# Editing an antibody Fv against a Weeksellaceae STAS-like domain-containing protein

Target, whose residues carry no prefix: MIYNLMATLYIKDFSTTPGVRSRDEGPYSGEEFRNTILEPAIRESLKSGEKIKVVLDGTLGYATSFLEEVFGGIVRSFGYDNIKRLIEVVSIQRPYYIDDVNEYMNDAKNMGRAVR

Starting Fv, with heavy (H:) and light (L:) chains each numbered sequentially: VH: QVQLQQSDAELVKPGASVKISCKASGYIFTIYAMHWAKQKPEQGLEWIGYIKPAEGNTKYNEKFKGKATLTADKSSSTAYMQLNSLTSEDSAVYFCKRSVLGHWGQGTTLTVSS VL: DIQMTQSPASLSVSVGETVTITCRASENIDDKLAWYQQKQGKSPQLLVYAASNLADGVPSRFSGSGSGTQYSLKINSLQSEDFGSYYCQHTYTDTTTFGGGTRLEIK

Modelled complex:
Amino acid sequence: MIYNLMATLYIKDFSTTPGVRSRDEGPYSGEEFRNTILEPAIRESLKSGEKIKVVLDGTLGYATSFLEEVFGGIVRSFGYDNIKRLIEVVSIQRPYYIDDVNEYMNDAKNMGRAVR
Amino acid sequence: QVQLQQSDAELVKPGASVKISCKASGYIFTIYAMHWAKQKPEQGLEWIGYIKPAEGNTKYNEKFKGKATLTADKSSSTAYMQLNSLTSEDSAVYFCKRSVLGHWGQGTTLTVSS
Amino acid sequence: DIQMTQSPASLSVSVGETVTITCRASENIDDKLAWYQQKQGKSPQLLVYAASNLADGVPSRFSGSGSGTQYSLKINSLQSEDFGSYYCQHTYTDTTTFGGGTRLEIK
């Protein structure tokens, strides 16, 4: 595995206090992060095969709706198989976020276009 | 659009040092490692190393440890490579490239001549 | 470090011919191999990633194949714009290395 050749994306560089799901609900939303940062990076990775490490550490925490919008959202946009191949999620400070993210990705896989 | 703009060609004397820059635009500078490669016509491409701008972490090809030093300035979205103790063997075109497979800079020609 | 041995070093061929360039890795690289084309005075351009996937915009006359330690780039029906240099690079470890290159010249 190529650990240091991955793109590395720290959510703390977007915000140390990430908001909630939608842009309409406030700043630094999951929708904003997904659309303006993460999905553009995924589109590059689809072309190059380079993986993306998304690091959750260094924030004051996350709303459930933020994490679902981001990680459920990219599965809905790109498909589960692509995301599992390309995305690695790191949460050392709060390991339970990994379980949450995996649940959101699995739910998005099973519910596809029905999940909004 | 992603652009990597490298500094101009350099003509330097043996024993000097040089610092080549690579200014990134069109993406968030900190999410991709910046790699550097050397190309001499008769020797092809050689990987020098990378820097991860977010952490400042570096990794070097063993051949270039002590020769090359990689740095990055997040505020200007610019990566740098310093080459020390220059000899004629350092005359080459040097490229920056975003990540392993990503975009390449236009190259910077270094000529080391007495 | 993983050593990449690329062959041939140079090749003189005519337009319309089929060309195969090979790379051997000193150890298994699990299909983590890229191919680049470089035209005179230009930066390298990605042709193939992960051994067999064509990068966006690369003509279908190019194809990559191989596994383990042995990989190939094939160019069918060579065009005049295909002349230049070709390099493989492993992407298996963070001490990534290039093959020695292949210069493809007009006969």

Every structure here is a computed model, and every binding outcome is a prediction rather than a measurement.

## H:Ile31Leu/L:Asp94Asn

Problem: The starting design is the first template. What follows from swapping an isoleucine for its isomer in CDR-H1 and neutralizing an acid in CDR-L3?

Solution: Predicted affinity is lower. In the template, H:Ile31 lies against Leu9 and makes a backbone hydrogen bond with Thr8, while L:Asp94 touches Leu5. The mutant cannot be placed reliably on the target, so neither edit can be singled out. The template stays.

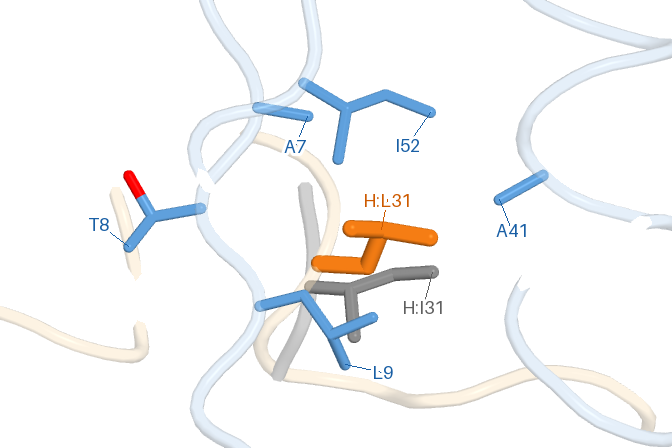
H:Ile31Leu near Thr8 and Leu9, with the old side chain gray, the new one orange and target residues blue. Dashes in these pictures mark polar contacts in a single prediction; the text follows the consensus of the predictions, so the two can differ.

## H:Ala33Tyr/H:Val100Thr

Problem: What do an aromatic ring in CDR-H1 and a hydroxyl in CDR-H3 bring?

Solution: The pair is predicted to boost binding and becomes the template. H:Ala33 has no lasting contact, whereas tyrosine spans Leu5, Met6 and Ala7. H:Thr100 gives up valine's contact with Leu5 and grazes Asn4 and Glu50. Covering that hydrophobic stretch may outweigh losing the H:Ser99 hydrogen bond to Glu50 and the L:Asp56 salt bridge with Lys47, though neither edit is tested alone.

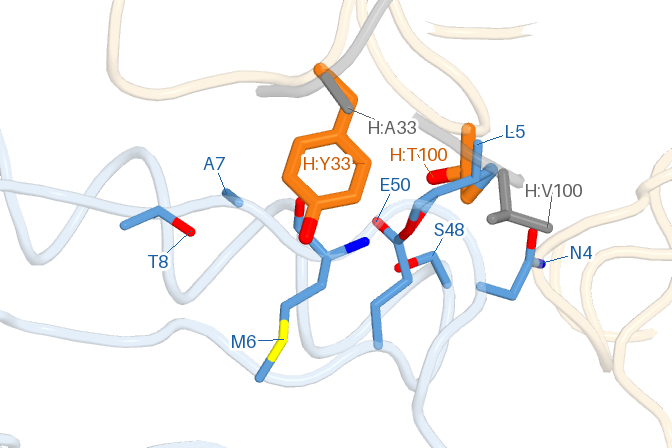
H:Ala33Tyr/H:Val100Thr with Asn4, Leu5, Met6, Ala7 and Glu50.

## L:Lys32Gln

Problem: Does removing a positive charge from CDR-L1 matter?

Solution: It is expected to help, and the edit joins the template. Both lysine and glutamine rest against Gly49, so the local contacts do not explain the gain. Elsewhere, H:Tyr33 acquires a hydrogen bond to Thr8, perhaps through a small adjustment in fit.

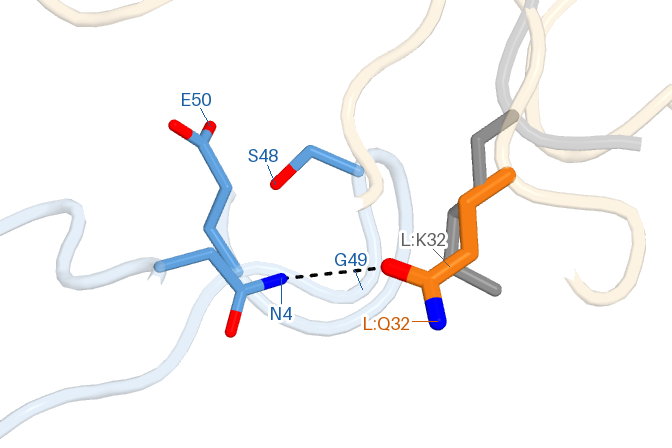
L:Lys32Gln beside Ser48, Gly49 and Glu50.

## H:Tyr32Trp/L:Thr93Ser

Problem: How does a larger ring in CDR-H1 fare alongside a smaller side chain in CDR-L3?

Solution: Predicted affinity is much lower, and the template stands. Tryptophan keeps tyrosine's contacts with Met6 and Ala41 but trades Ala7 for Glu44. L:Ser93 brushes Met1 instead of Asn4. CDR-H3 gains hydrogen bonds to Glu50, yet L:Gln32 leaves Gly49 and L:Thr91 loses its bond to the Ser48 backbone. The bulkier ring may unsettle the light chain's fit.

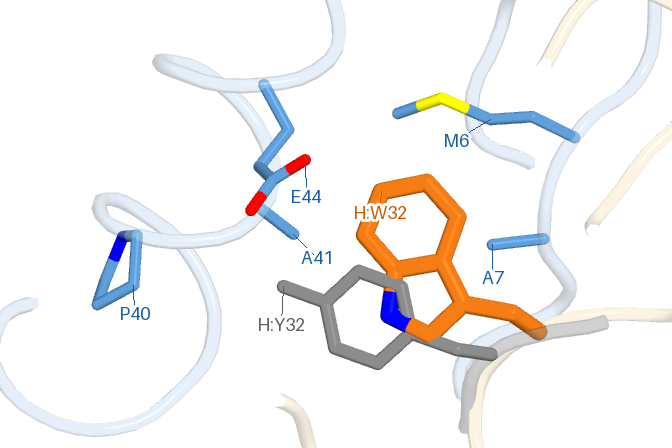
H:Tyr32Trp among Met6, Ala7, Ala41 and Glu44.

## H:Tyr32Arg/H:Thr100Tyr

Problem: What if CDR-H1 exchanges a ring for a charge while CDR-H3 gains a ring?

Solution: This is predicted to diminish binding sharply, so neither edit is kept. No dependable complex emerges. In the template, H:Tyr32 touches Met6, Ala7 and Ala41, and H:Thr100 now hydrogen-bonds to Glu50. Arginine may suit that nonpolar patch poorly, or tyrosine may crowd threonine's place.

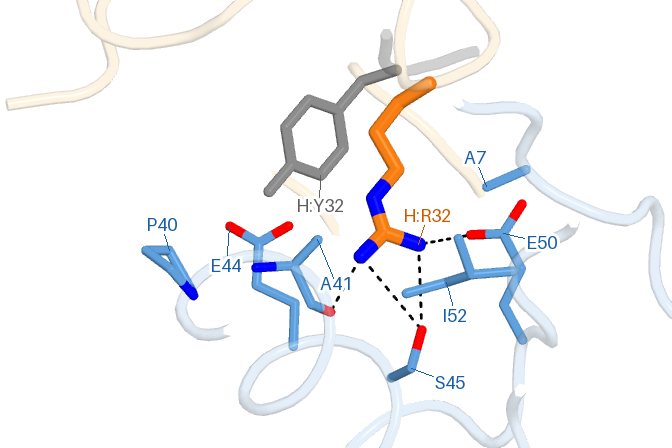
H:Tyr32Arg near Ala7, Ala41 and Glu44.

## H:Ser99Gly

Problem: What happens when one CDR-H3 serine loses its side chain?

Solution: The edit is expected to hurt badly and is dropped. H:Ser99 sits against Met6, while the glycine mutant has no trustworthy placement. Lost contact and a more flexible loop are plausible causes in this template.

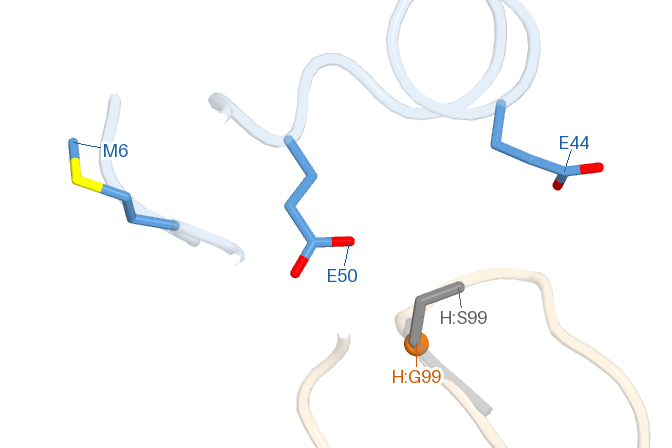
H:Ser99Gly with Met6, Glu44 and Glu50.

## H:Lys52Glu/H:Ser99Gly/L:Thr91Val

Problem: How does the same glycine behave with a charge reversal in CDR-H2 and a hydroxyl removed from CDR-L3?

Solution: Predicted affinity is much higher, and all three edits enter the template. The Fv shifts on the target. Where H:Lys52 has no stable contact, glutamate touches Tyr10 and hydrogen-bonds to it. H:Glu55 gives up its own bond to Tyr10 and forms a salt bridge with Lys12, despite nearing the like-charged Asp13.

L:Val91 rests against Asn4, replacing threonine's hydrogen bonds to the Asn4 and Ser48 backbones. H:Gly99 only skims Leu5, Met6 and Glu50. Since glycine alone is unfavorable, its effect apparently depends on its partners, perhaps because it suits the shifted arrangement.

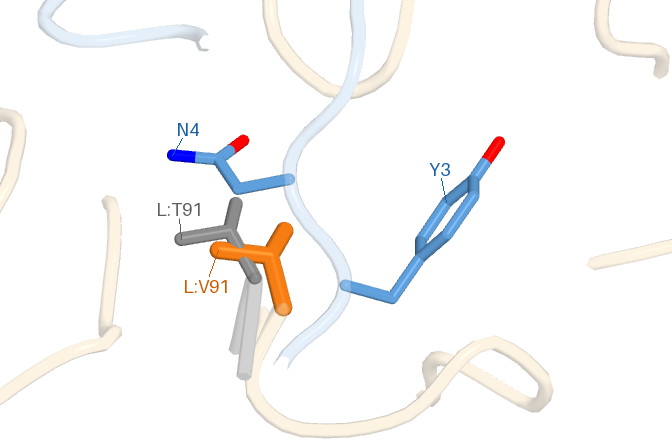
L:Thr91Val beside Tyr3 and Asn4, with the old binder laid onto the new pose.

## H:Ile31Trp/H:His103Asp/L:Asp56Glu

Problem: What comes of added bulk in CDR-H1, a new acid in CDR-H3 and a longer acid in CDR-L2?

Solution: The mutant is predicted to diminish binding greatly, leaving the template unchanged. Its position on the target is uncertain. Tryptophan may not fit where H:Ile31 meets Thr8 and Leu9, and aspartate could repel Glu44, which H:His103 grazes. L:Asp56 has only a faint contact with Lys47 to lose.

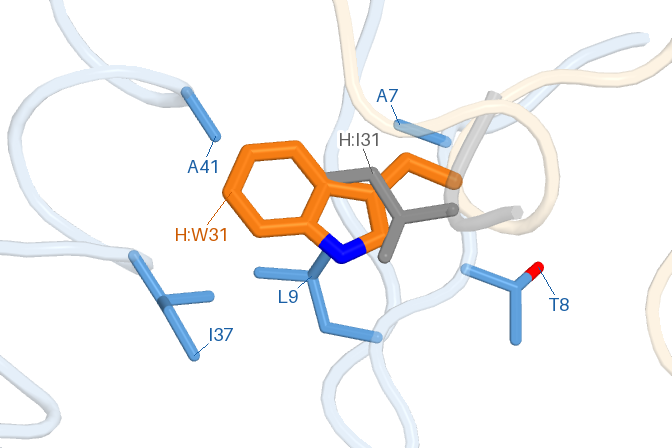
H:Ile31Trp near Thr8, Leu9 and Ile37.

## H:Tyr33Ala/H:Glu55Asp/H:Leu101Val

Problem: What is the effect of shortening one side chain in each heavy-chain CDR?

Solution: Predicted affinity falls steeply, and the edits are discarded. No convincing complex forms in the model. Alanine cannot cover Leu5, Ala7 and Thr8 as H:Tyr33 does. Aspartate may fall short of Lys12, and valine may disturb the H:Leu101 contact with Glu50. Any of these could contribute.

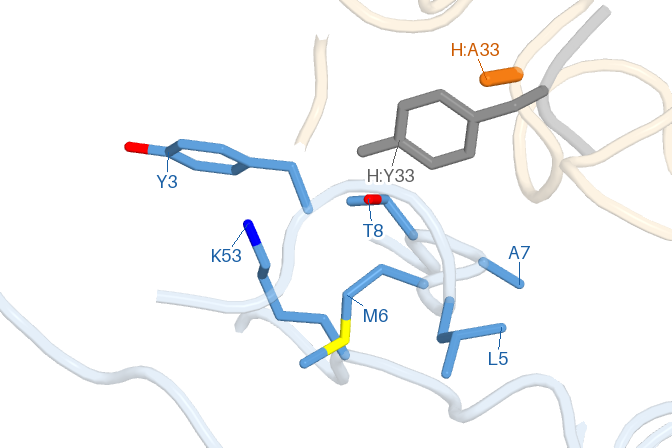
H:Tyr33Ala along Leu5, Met6, Ala7 and Thr8.

## H:Ile31Leu/H:Tyr32Pro/H:Glu55Asp

Problem: How do leucine and proline in CDR-H1 combine with a shorter acid in CDR-H2?

Solution: They are expected to hurt severely, so the template remains. The Fv moves, and H:Leu31 meets Ala7 and Ala41 instead of Thr8 and Leu9. H:Pro32 leaves Met6 and Ala7, only brushing Glu44, Ser48 and Glu50. H:Asp55 holds neither Tyr10 nor Lys12, and H:Tyr33 loses its backbone bond with Met6. Proline's constrained backbone may help pull the loop off the target's strand.

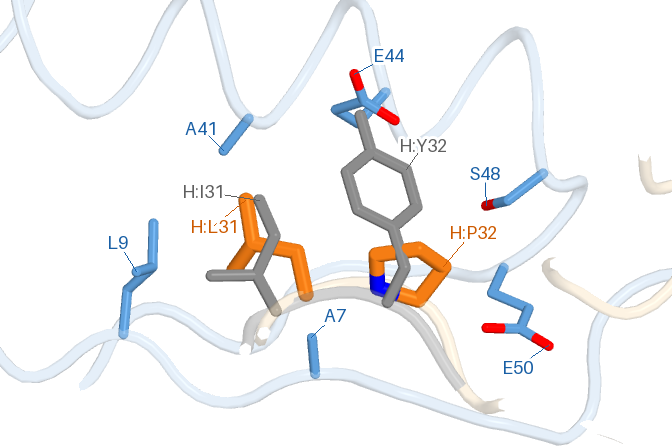
H:Ile31Leu/H:Tyr32Pro near Ala7, Leu9, Ala41 and Glu44, with the old binder laid onto the new pose.

## H:Tyr32Trp/L:Asp56Glu

Problem: What does tryptophan do in the current CDR-H1, paired with a longer acid in CDR-L2?

Solution: Predicted affinity is far lower, and neither edit stays. Tryptophan adds Ala41, Glu44 and Glu50 to tyrosine's contacts with Met6 and Ala7. L:Glu56 turns a faint touch on Lys47 into firmer contact and a backbone hydrogen bond. However, H:Tyr33 no longer rests against Thr8, and both H:Thr100's hydrogen bond and L:Val91's contact with Asn4 disappear. Local gains seem to come at the expense of the wider fit.

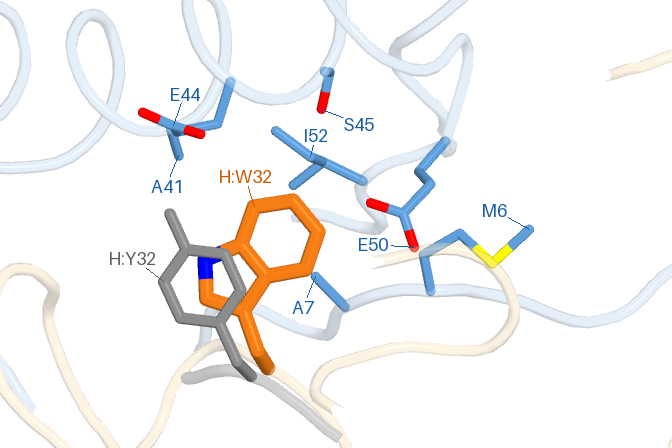
H:Tyr32Trp with Met6, Ala7, Ala41, Glu44 and Glu50.

## H:Ile31Thr/H:Gly99Met/L:Thr93Tyr

Problem: What results from a polar residue in CDR-H1 and larger side chains in both CDR3 loops?

Solution: The combination is predicted to diminish binding strongly and is set aside. H:Thr31 still touches Leu9 but lacks the backbone bond with Thr8. H:Met99 presses against Met6, which glycine only skims, and L:Tyr93 reaches Ile2 instead of grazing Tyr3. H:Thr100 again loses its bond to Asn4. The added contacts apparently do not repay those hydrogen bonds.

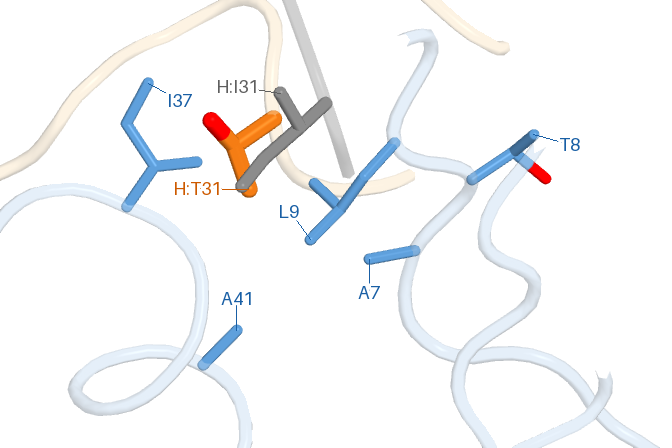
H:Ile31Thr beside Ala7, Thr8 and Leu9.

## H:Tyr33Ala/H:Glu52Gln/H:Leu101Val

Problem: What if side chains shrink in CDR-H1 and CDR-H3 while a CDR-H2 acid becomes an amide?

Solution: This is expected to hurt considerably, and the template holds. The model finds no reliable arrangement. Glutamine might bond to Tyr10 less well than H:Glu52. However, the edits that remove the ring over Leu5 to Thr8 and shorten the residue beside Glu50 also appear in an earlier unfavorable mutant, so they may suffice.

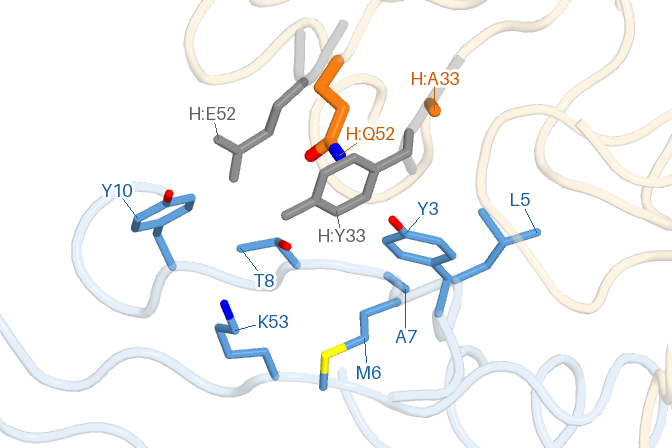
H:Tyr33Ala/H:Glu52Gln with Leu5, Ala7, Thr8 and Tyr10.

## H:Leu101Phe/H:Gly102His/L:Tyr92Thr

Problem: How does the Fv respond to two new rings in CDR-H3 and one fewer in CDR-L3?

Solution: Predicted affinity drops substantially, so the template is retained. H:Phe101 keeps leucine's contact and backbone hydrogen bond with Glu50 and also reaches Asn4. H:His102 meets Ser48, whereas glycine grazes Glu50. L:Thr92, like tyrosine, just brushes Tyr3. H:Thr100 loses its bond to Asn4, possibly through crowding, though that alone hardly explains so large a drop.

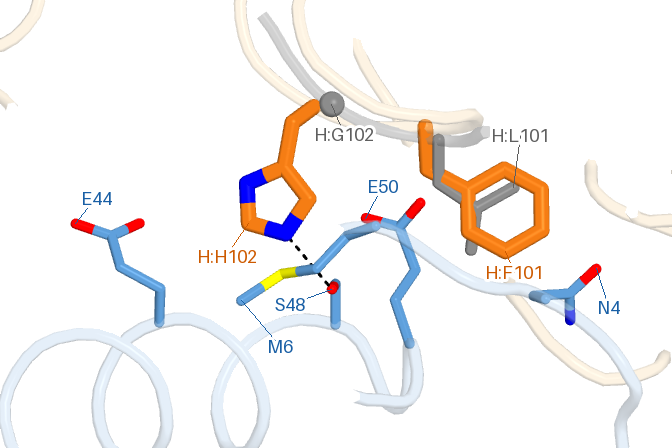
H:Leu101Phe/H:Gly102His near Asn4, Ser48 and Glu50.

## H:Tyr32Phe/H:Tyr33His/L:Asp94Glu

Problem: What about different rings in CDR-H1 and a longer acid in CDR-L3?

Solution: Predicted affinity is about the same, and the template is kept. H:Phe32 retains Met6 and Ala7 and adds Ala41 and Glu44. H:His33 reproduces tyrosine's hydrogen bonds with Met6 and Thr8, and L:Glu94 touches Tyr3 as aspartate does. At Tyr10, a new H:Asn57 hydrogen bond accompanies the loss of H:Ala54's contact. Similarly sized rings seem able to do the same work.

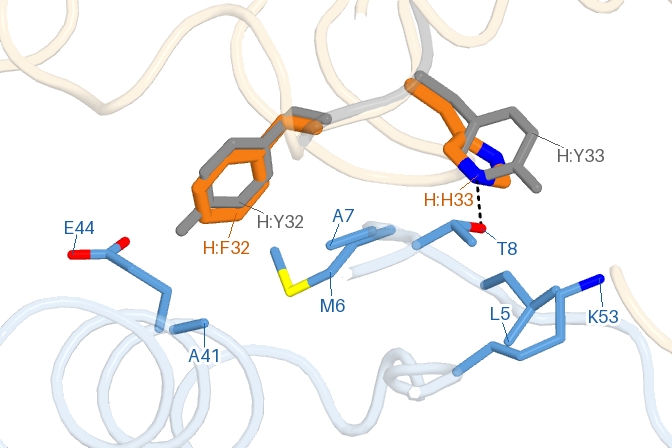
H:Tyr32Phe/H:Tyr33His with Leu5, Met6, Ala7, Thr8 and Ala41.

## What the target wants from a binder

The best design carries H:Ala33Tyr/H:Lys52Glu/H:Ser99Gly/H:Val100Thr/L:Lys32Gln/L:Thr91Val. Its interface is modeled with confidence, and its predicted affinity is much higher than the starting design's.

Final sequence: VH: QVQLQQSDAELVKPGASVKISCKASGYIFTIYYMHWAKQKPEQGLEWIGYIEPAEGNTKYNEKFKGKATLTADKSSSTAYMQLNSLTSEDSAVYFCKRGTLGHWGQGTTLTVSS VL: DIQMTQSPASLSVSVGETVTITCRASENIDDQLAWYQQKQGKSPQLLVYAASNLADGVPSRFSGSGSGTQYSLKINSLQSEDFGSYYCQHVYTDTTTFGGGTRLEIK

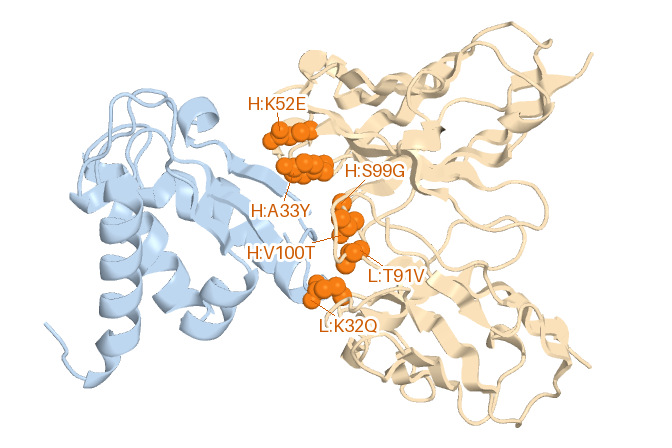
The final complex, with the target pale blue, the binder pale orange and side chains that differ from the start as orange spheres.

The predictions favor a CDR-H1 that lies along Leu5 to Leu9, making backbone hydrogen bonds with Met6 and Thr8. That means isoleucine at H:31, a single aromatic ring at H:32 and a ring able to hydrogen-bond at H:33. Nearby, H:Ile28 covers Ile37.

Around this core, they favor glutamates at H:52 and H:55 for Tyr10 and Lys12, and H:Arg98 paired with Glu44. Small, polar H:Thr100 links Asn4 and Glu50, with H:Leu101 also holding Glu50. On the light chain, L:Val91 meets Asn4, L:Tyr49 covers Lys47 to Gly49, and glutamine is preferred to lysine at L:32.

The predictions discourage replacing H:Ile31, putting tryptophan, arginine or proline at H:32, stripping the ring from H:33, shortening H:Glu55 and adding bulk to CDR-H3, although all of these come from combined edits. They favor H:Gly99 only alongside its partner edits, and they repeatedly disfavor mutants that add contacts while breaking existing hydrogen bonds.